Designing a minibinder against a PD-(D/E)XK endonuclease-like protein

Our target is a PD-(D/E)XK endonuclease-like domain-containing protein from Bacteroidota, or possibly one domain of it. The site is a mostly helical surface bordered by loops and a little strand.

Here is the target: MDHPSWIFSKTSYMRGRQCLKMLYLFHHKRELIPTLPKKQDAVLKKGFGFEKQVQKNLFPKGFNMRSLLGNAYSEYHPHTQRILAAEKQVTLFEAGIISQQVLVLVDVLRQNEDGTLDIFEIKNSFHLKSNFLWDAGLQYFVCKSYLGPKLNGFNLVLKGHNQPFKVIDITPQLEKRLAEVQQDLELLASVIKEDKEPDVAMGKHCSVPYSCGFIGYCKGLKTKK

And here is the starting binder, 94 residues long: GLSLKELPDELRRVLAEAAKENKGLSKRWKDAPDDELFEVVASPENREFLASEAAQRFNRLLIKSAAAAGPDEKPEMERGVDILFDAMFRAQRQ

This is the structural model for those sequences.
Amino acid sequence: MDHPSWIFSKTSYMRGRQCLKMLYLFHHKRELIPTLPKKQDAVLKKGFGFEKQVQKNLFPKGFNMRSLLGNAYSEYHPHTQRILAAEKQVTLFEAGIISQQVLVLVDVLRQNEDGTLDIFEIKNSFHLKSNFLWDAGLQYFVCKSYLGPKLNGFNLVLKGHNQPFKVIDITPQLEKRLAEVQQDLELLASVIKEDKEPDVAMGKHCSVPYSCGFIGYCKGLKTKK
Amino acid sequence: GLSLKELPDELRRVLAEAAKENKGLSKRWKDAPDDELFEVVASPENREFLASEAAQRFNRLLIKSAAAAGPDEKPEMERGVDILFDAMFRAQRQ
Repeated sequence: MDHPSWIFSKTSYMRGRQCLKMLYLFHHKRELIPTLPKKQDAVLKKGFGFEKQVQKNLFPKGFNMRSLLGNAYSEYHPHTQRILAAEKQVTLFEAGIISQQVLVLVDVLRQNEDGTLDIFEIKNSFHLKSNFLWDAGLQYFVCKSYLGPKLNGFNLVLKGHNQPFKVIDITPQLEKRLAEVQQDLELLASVIKEDKEPDVAMGKHCSVPYSCGFIGYCKGLKTKK
Repeated sequence: GLSLKELPDELRRVLAEAAKENKGLSKRWKDAPDDELFEVVASPENREFLASEAAQRFNRLLIKSAAAAGPDEKPEMERGVDILFDAMFRAQRQ
């Protein structure tokens, strides 16, 4: 049996965009990865509440892939593929797609009766943010590469001001990013495959947009010689 | 085929608890023929179990066990993953 393989997740792609050295260290020096703080756990749990509200209200017949697969990430794509092949209409939560050496778990994948597919990414936010577009840009690149013309659109579900939910078709914004996403993936793949730690100086990117877990390691390199 | 005693202890305990707790798993799984264990568990009579959180836990453990299994057990366990996933998917849509 061929288990699907990948080099990147959404998280590792975003790490590489922030710092090439951070991506390299995450792939090659896992022992340096710190334990996640409890505060970050609480933030993640709050996001699940809004996602559940969207699932219940906009996608009440959706099937949650994680309920059966948990952390068996290599199983998500094959089982997603089997469901899409067997059903005329279905809505899946956390549907897995592997393409271009990337695994993505899309928040909502809806197969319509005509065989077209729509993707919905759920963000606990009132506003579209630029980092949402790079996150979604990766997902769109991967999903378009696998689904081809069947992929009808990529949508963002946000909090509404006068309505509970706001659904925005962001496909045009993602189309503009496809070439850069591809270039990013080629660069990031070469960085982790060459078995050479990138020479990236410490700077603002060590804490923006998120704190880098390797700051202690990188400080140690500066004090040696 | 995979016999009942070749099933890892952790997986067997989940099935035994589901049958004891009246969670919708018939006790017939204990009498399953060697090559029909997963078909017996996936049977429509076990729909309440198949829609349960215990079945979800069993499926996740089965996937983990299949990944670690030797060459004699692995194909049957992987077949079991597919059989149970399909049964659980159908059970939860109703």

On the target, hydrophobic F63, M65, L68, L69 and I83 lie alongside S67, H79 and the charged R82 and E87. The binder faces them with its fifth and sixth helices. Every structure and outcome here is a prediction, with no measured affinity behind it. Each mutant is made from, and compared with, the best design so far, which we call the working design.

We begin with D86R, in the binder's sixth helix, where the aspartate forms a salt bridge with target R82. Computed binding goes down sharply. The mutant cannot be placed reliably on the target, probably because an attraction has become a repulsion between two arginines. We keep D86.

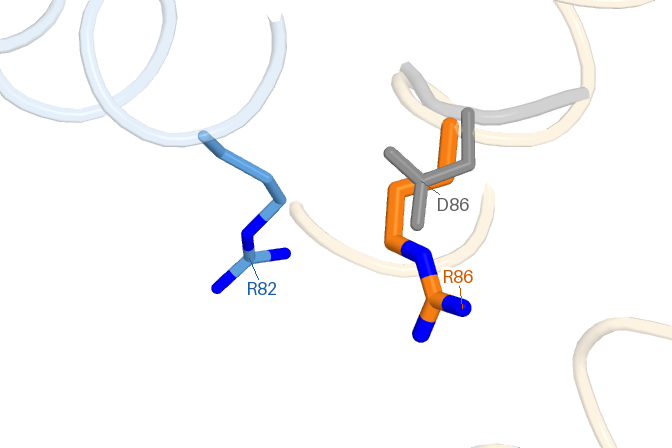
D86R beside target R82, with the old side chain in gray, the new one in orange and the target in blue. Here and below, any dashes link polar atoms that lie close in one sampled model; the text counts only contacts that most of the models share.

M88S shortens a sixth-helix methionine that rests against target L68. This mutant is superior by the score and becomes the working design. Serine still meets L68, while binder N59 trades a backbone hydrogen bond to L68 for packing, and binder R60 settles against target S67. The smaller side chain may let the neighboring helix sit closer.

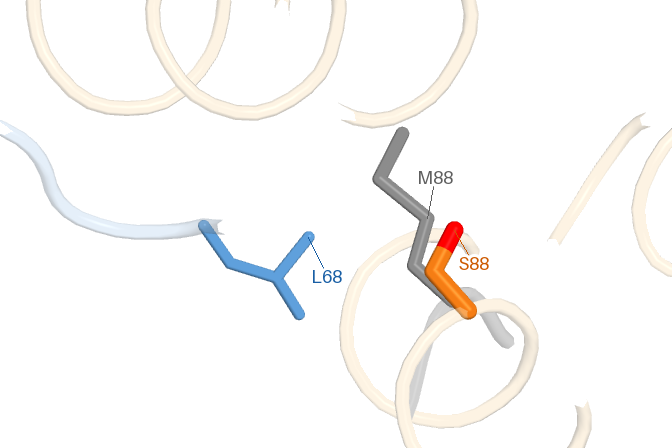
M88S with target L68.

In the fifth helix, Q56V replaces a glutamine lying against target S67 and L68. The result is far inferior by the score. Valine only grazes those residues, and binder N59 and R60 lose packing there, although R60 gains a hydrogen bond to the backbone of target R66. A short, branched side chain probably lacks the reach, so Q56 stays.

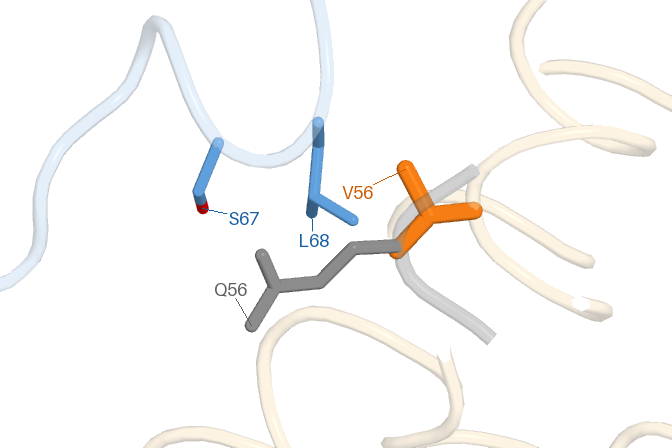
Q56V with target S67 and L68.

K5R changes a first-helix lysine that has no lasting contact with the target. Computed binding is essentially unchanged, and we keep the lysine. Arginine finds no partner either, as suits a conservative swap away from the site, though binder R90 loses a salt bridge to target E87.

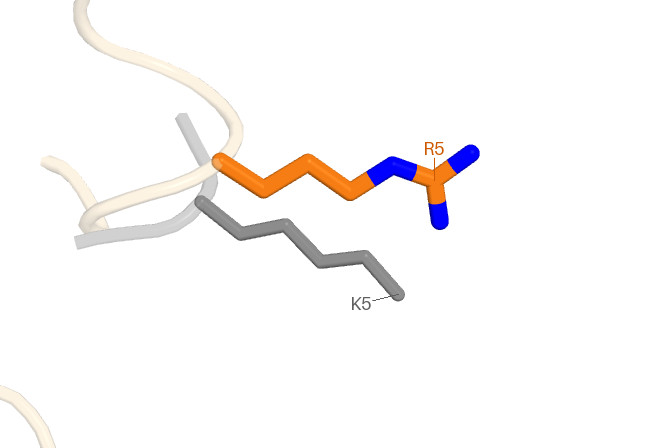
K5R, with no target residue near enough to show.

Next, R60H comes with F85Y. Binder R60 hydrogen-bonds to the backbone of target S67 and runs along S67 through G70, while binder F85 sits against target L68, L69, H79 and I83. Computed binding goes down a long way, and both are dropped. No dependable complex emerges. Histidine may be too short, or the tyrosine hydroxyl unwelcome, but this pair cannot tell us which.

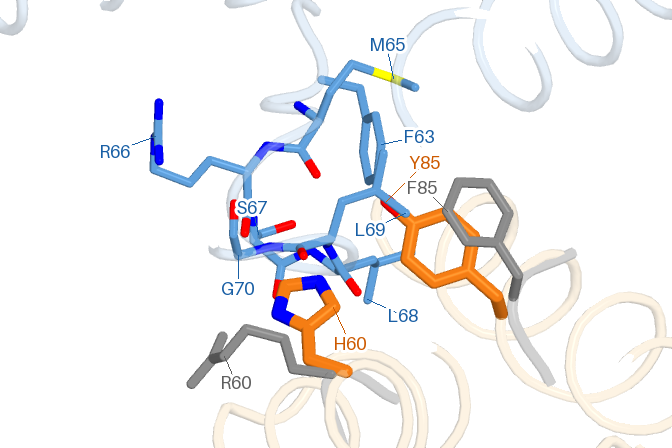
R60H and F85Y, laid onto the working design's pose, with target F63 and M65 through G70.

F89L alters a sixth-helix ring that contacts target F63, I83, E87 and V90. By the score, the mutant is far inferior, and its position on the target is uncertain. Leucine is hydrophobic too, so this patch seems to need the size or flat shape of phenylalanine, which we retain.

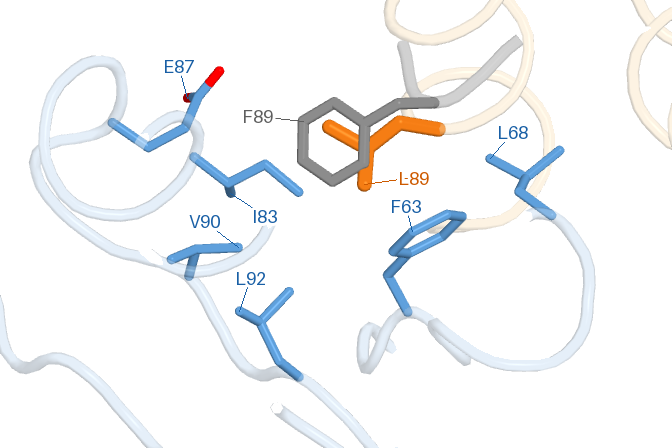
F89L among target F63, L68, I83, E87, V90 and L92.

On the same helix, V81E replaces a valine that just brushes target H79. Computed binding goes down steeply, with no reliable placement, and valine stays. So light a contact explains little, but a charge may be costly this near the hydrophobic center.

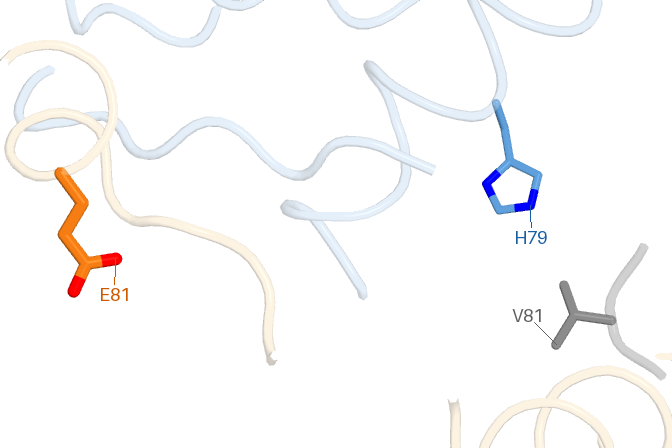
V81E, laid onto the working design's pose, with target H79.

Now take N59L with F85H. The asparagine leans on target L68, and the phenylalanine on L68, L69, H79 and I83. The pair is far inferior by the score and is set aside. No convincing arrangement is found. A smaller, more polar ring may suit that greasy patch poorly, though the leucine could also be responsible.

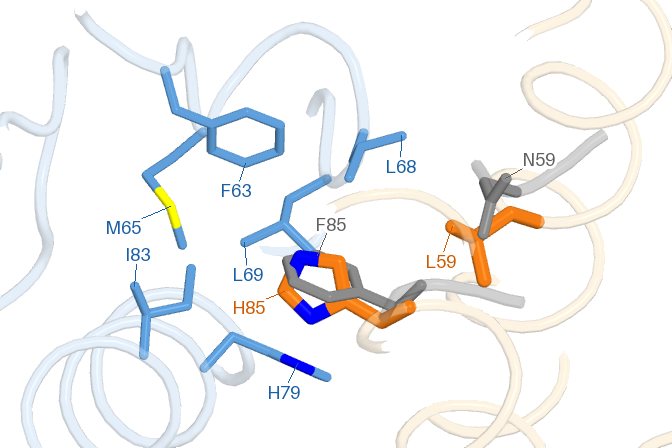
N59L and F85H with target F63, M65, L68, L69, H79 and I83.

F85Y on its own adds just a hydroxyl to the ring facing target L68, L69, H79 and I83. Computed binding goes down heavily, again without a trustworthy complex, so F85 remains. Presumably the hydroxyl lacks room or a hydrogen-bond partner. This could account for the earlier pairing with R60H, whose own effect stays unknown.

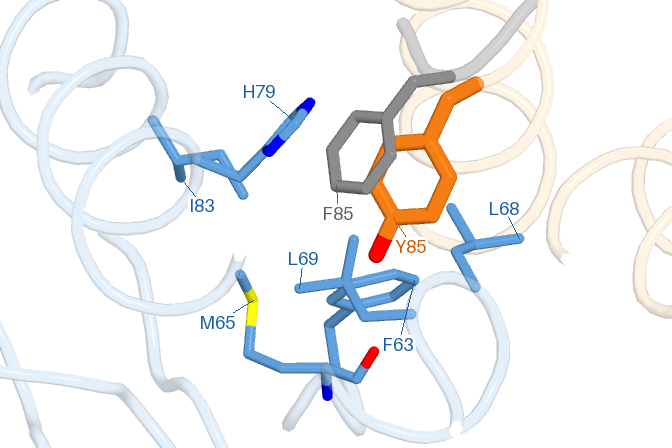
F85Y, laid onto the working design's pose, with target F63, M65, L68, L69, H79 and I83.

D82F replaces a sixth-helix aspartate that both touches target R82 and forms a salt bridge with it. Computed binding goes up, and we carry the mutation forward. The ring lies against target M1, H79 and R82, while binder R60 loses its packing with target S67, and binder F89 with target V90. Covering more surface plausibly outweighs the lost charge pair.

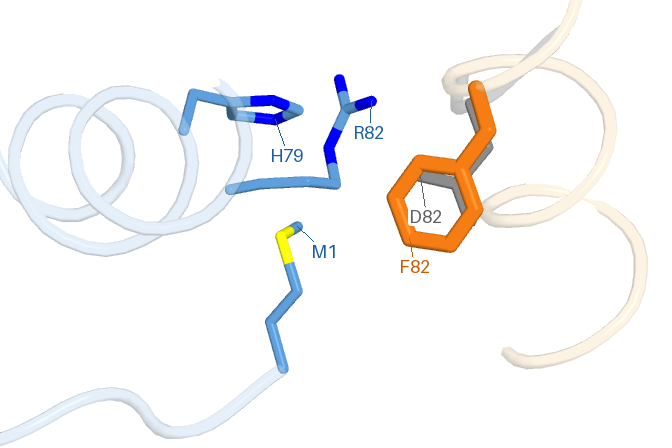
D82F with target M1, H79 and R82.

Back in the fifth helix, I63A trims an isoleucine touching target L69 and E75. This mutant is far inferior by the score and is not kept. Alanine reaches only L69, binder E78 comes near the like-charged target E75, and binder Q92 loses target F63 and S67. Those changes may outweigh some added packing by binder R60 and F85.

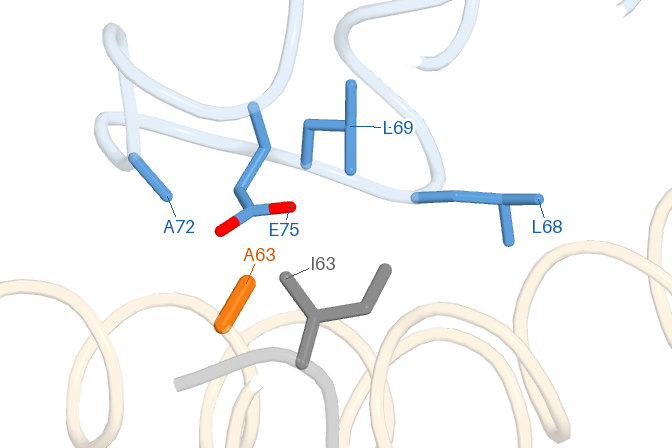
I63A with target L68, L69, A72 and E75.

E78K and F82D change a sixth-helix glutamate that skims target M1 and H3, and the ring resting on M1, H79 and R82. Computed binding goes down, so the working design stands. Lysine forms a salt bridge with target E75, but the restored aspartate meets only R82. Losing the ring is a likely cause, though the lysine's share is unresolved.

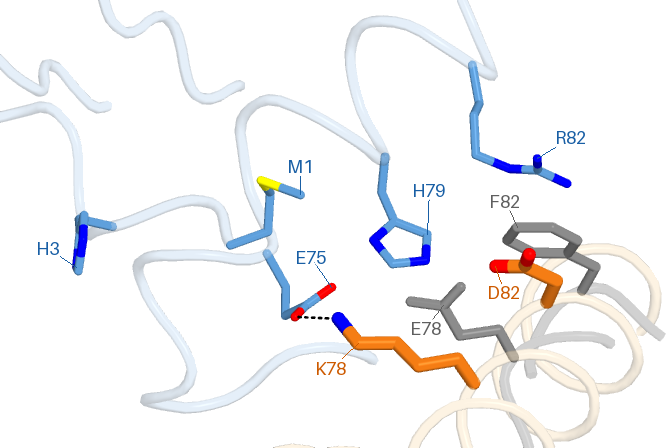
E78K and F82D with target M1, H3, E75, H79 and R82.

Another mutant joins E78K to P8V. The first-helix proline has no regular target partner, and the glutamate lightly touches target M1 and H3. The combination is far inferior by the score, and we discard it. Valine stays clear of the target, lysine merely grazes H3, and binder D86 loses its bridge to target R82. That loss may matter, as might an effect of removing proline on the binder's fold.

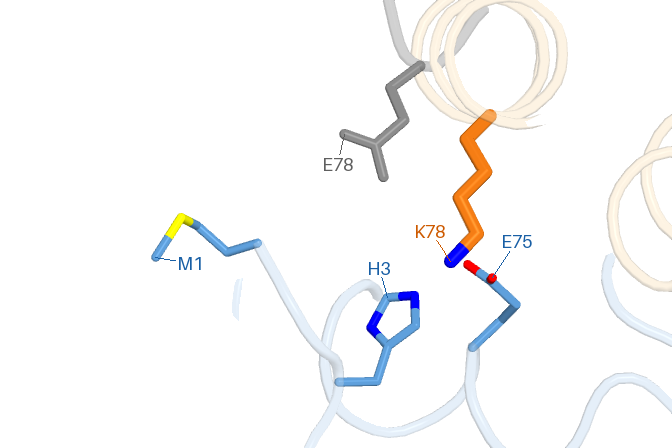
E78K with target M1, H3 and E75.

E78K, at that same edge by target M1 and H3, is also paired with N22L, in a binder loop without stable target contact. Computed binding goes down greatly, and neither is adopted. With no credible complex to inspect, the contacts cannot explain it. All three mutants carrying K78 are inferior, but none tests it alone.

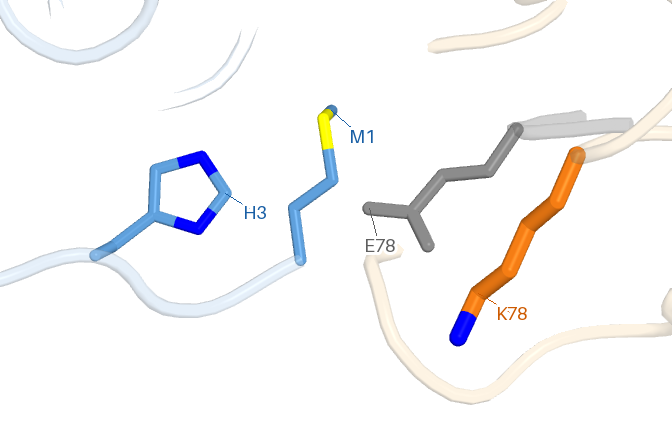
E78K, laid onto the working design's pose, with target M1 and H3.

Now I63A comes with Q94A. The isoleucine contacts target L69 and E75, while the glutamine ends the binder chain and has no steady partner. This mutant is superior by the score, and both mutations enter the working design. A63 touches L69, and A94 stays free. Binder R60 gains packing against target S67 and a backbone-to-backbone hydrogen bond with L68, and binder E78 meets target H3, though binder Q92 loses its hydrogen bond to S67. The fifth helix may be seated more snugly. Yet I63A alone is far inferior, and the contacts do not explain how Q94A reverses that.

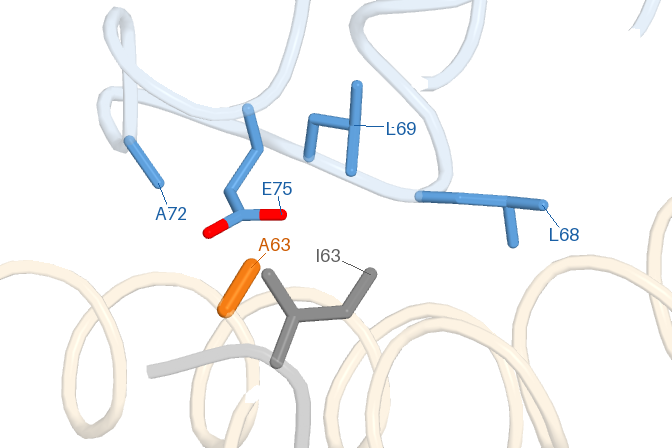
I63A beside target L68, L69, A72 and E75.

N59R and K64D both sit in the fifth helix, where the asparagine rests on target L68 and the lysine just reaches target A72. Computed binding goes down sharply, and we keep neither. The binder has no well-defined placement. Arginine might crowd L68, or the charge reversal might be unfavorable, and we cannot separate the two.

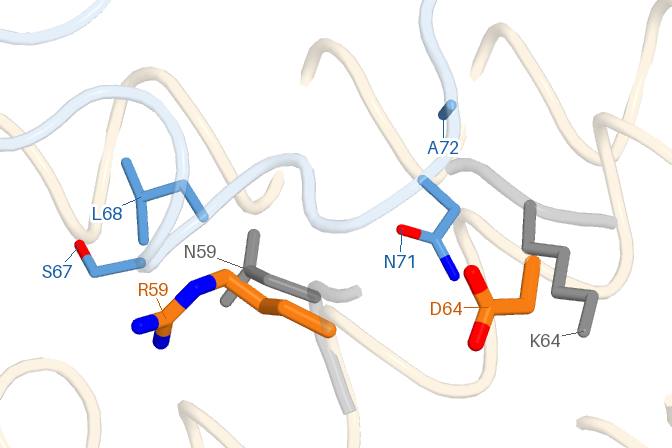
N59R and K64D with target S67, L68, N71 and A72.

R93A removes a sixth-helix arginine that forms a salt bridge with target E87. The score marks it far inferior, and no reliable complex is predicted. The charge pair probably secures this end of the helix, so R93 stays.

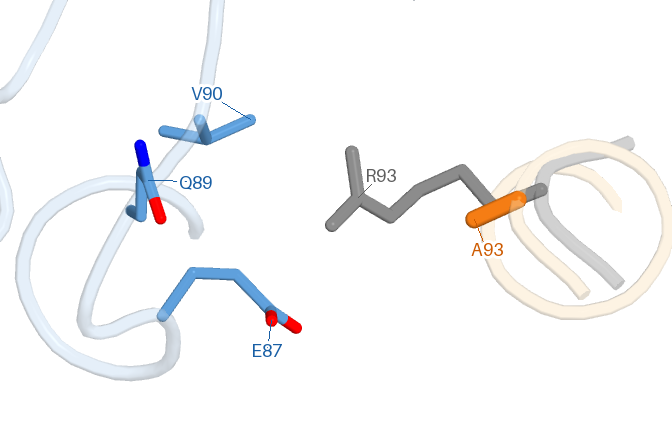
R93A with target E87, Q89 and V90.

A67S adds a hydroxyl to a fifth-helix alanine in faint contact with target A72 and S74. Computed binding goes down by a wide margin, and alanine is retained. The binder shifts, leaving serine brushing target N71 and S74. A polar group may disturb the seating here, although such slight contacts offer no firm explanation.

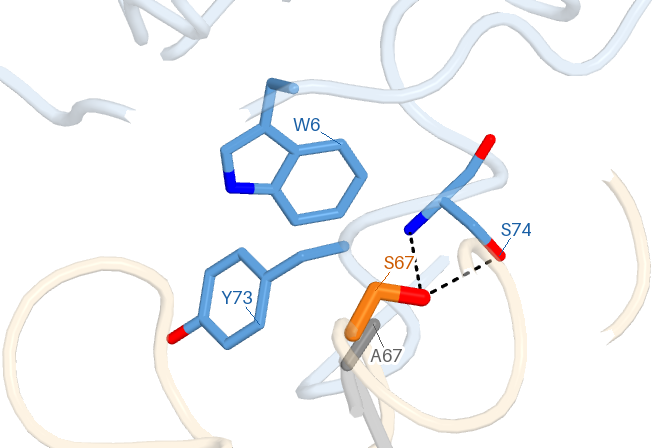
A67S, with the old binder laid onto the new pose, near target W6, Y73 and S74.

The best design overall therefore carries I63A, D82F, M88S and Q94A. It is far superior to the start by the score, and its interface is predicted with confidence.

Here is its sequence: GLSLKELPDELRRVLAEAAKENKGLSKRWKDAPDDELFEVVASPENREFLASEAAQRFNRLLAKSAAAAGPDEKPEMERGVFILFDASFRAQRA

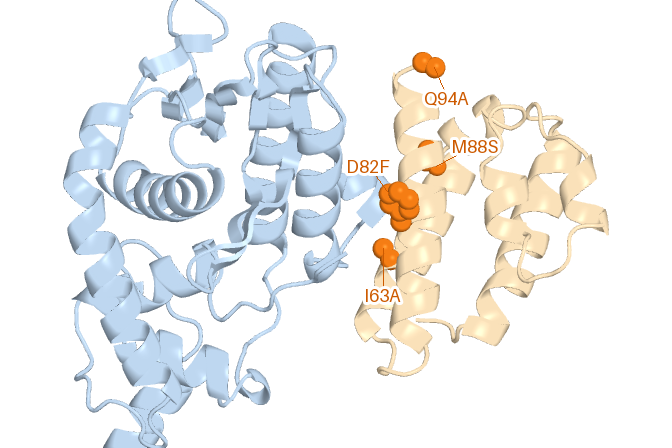
The whole final complex, with the target in pale blue, the binder in pale orange and the side chains that differ from the start as orange spheres.

So what does this target want? The predictions favor a center of phenylalanines on the binder's sixth helix: F85 against target F63, M65, L68, L69, H79 and I83, F89 against F63, I83 and E87, and F82 against R82. Around them they favor complementary charge, with binder R90 and R93 paired to target E87, and aspartate over arginine at binder position 86, near target R82.

Along target S67 through G70, they favor the reach of binder Q56 and R60, hydrogen bonds from R60 to the target backbone, and binder N59 and a small S88 beside L68. Alanine at binder position 63 is favored only together with A94. On the same computed evidence, a binder should avoid a hydroxyl at 85 or 67, leucine in place of the ring at 89, a negative charge at 81, a short branched residue at 56, and the loss of the arginine at 93.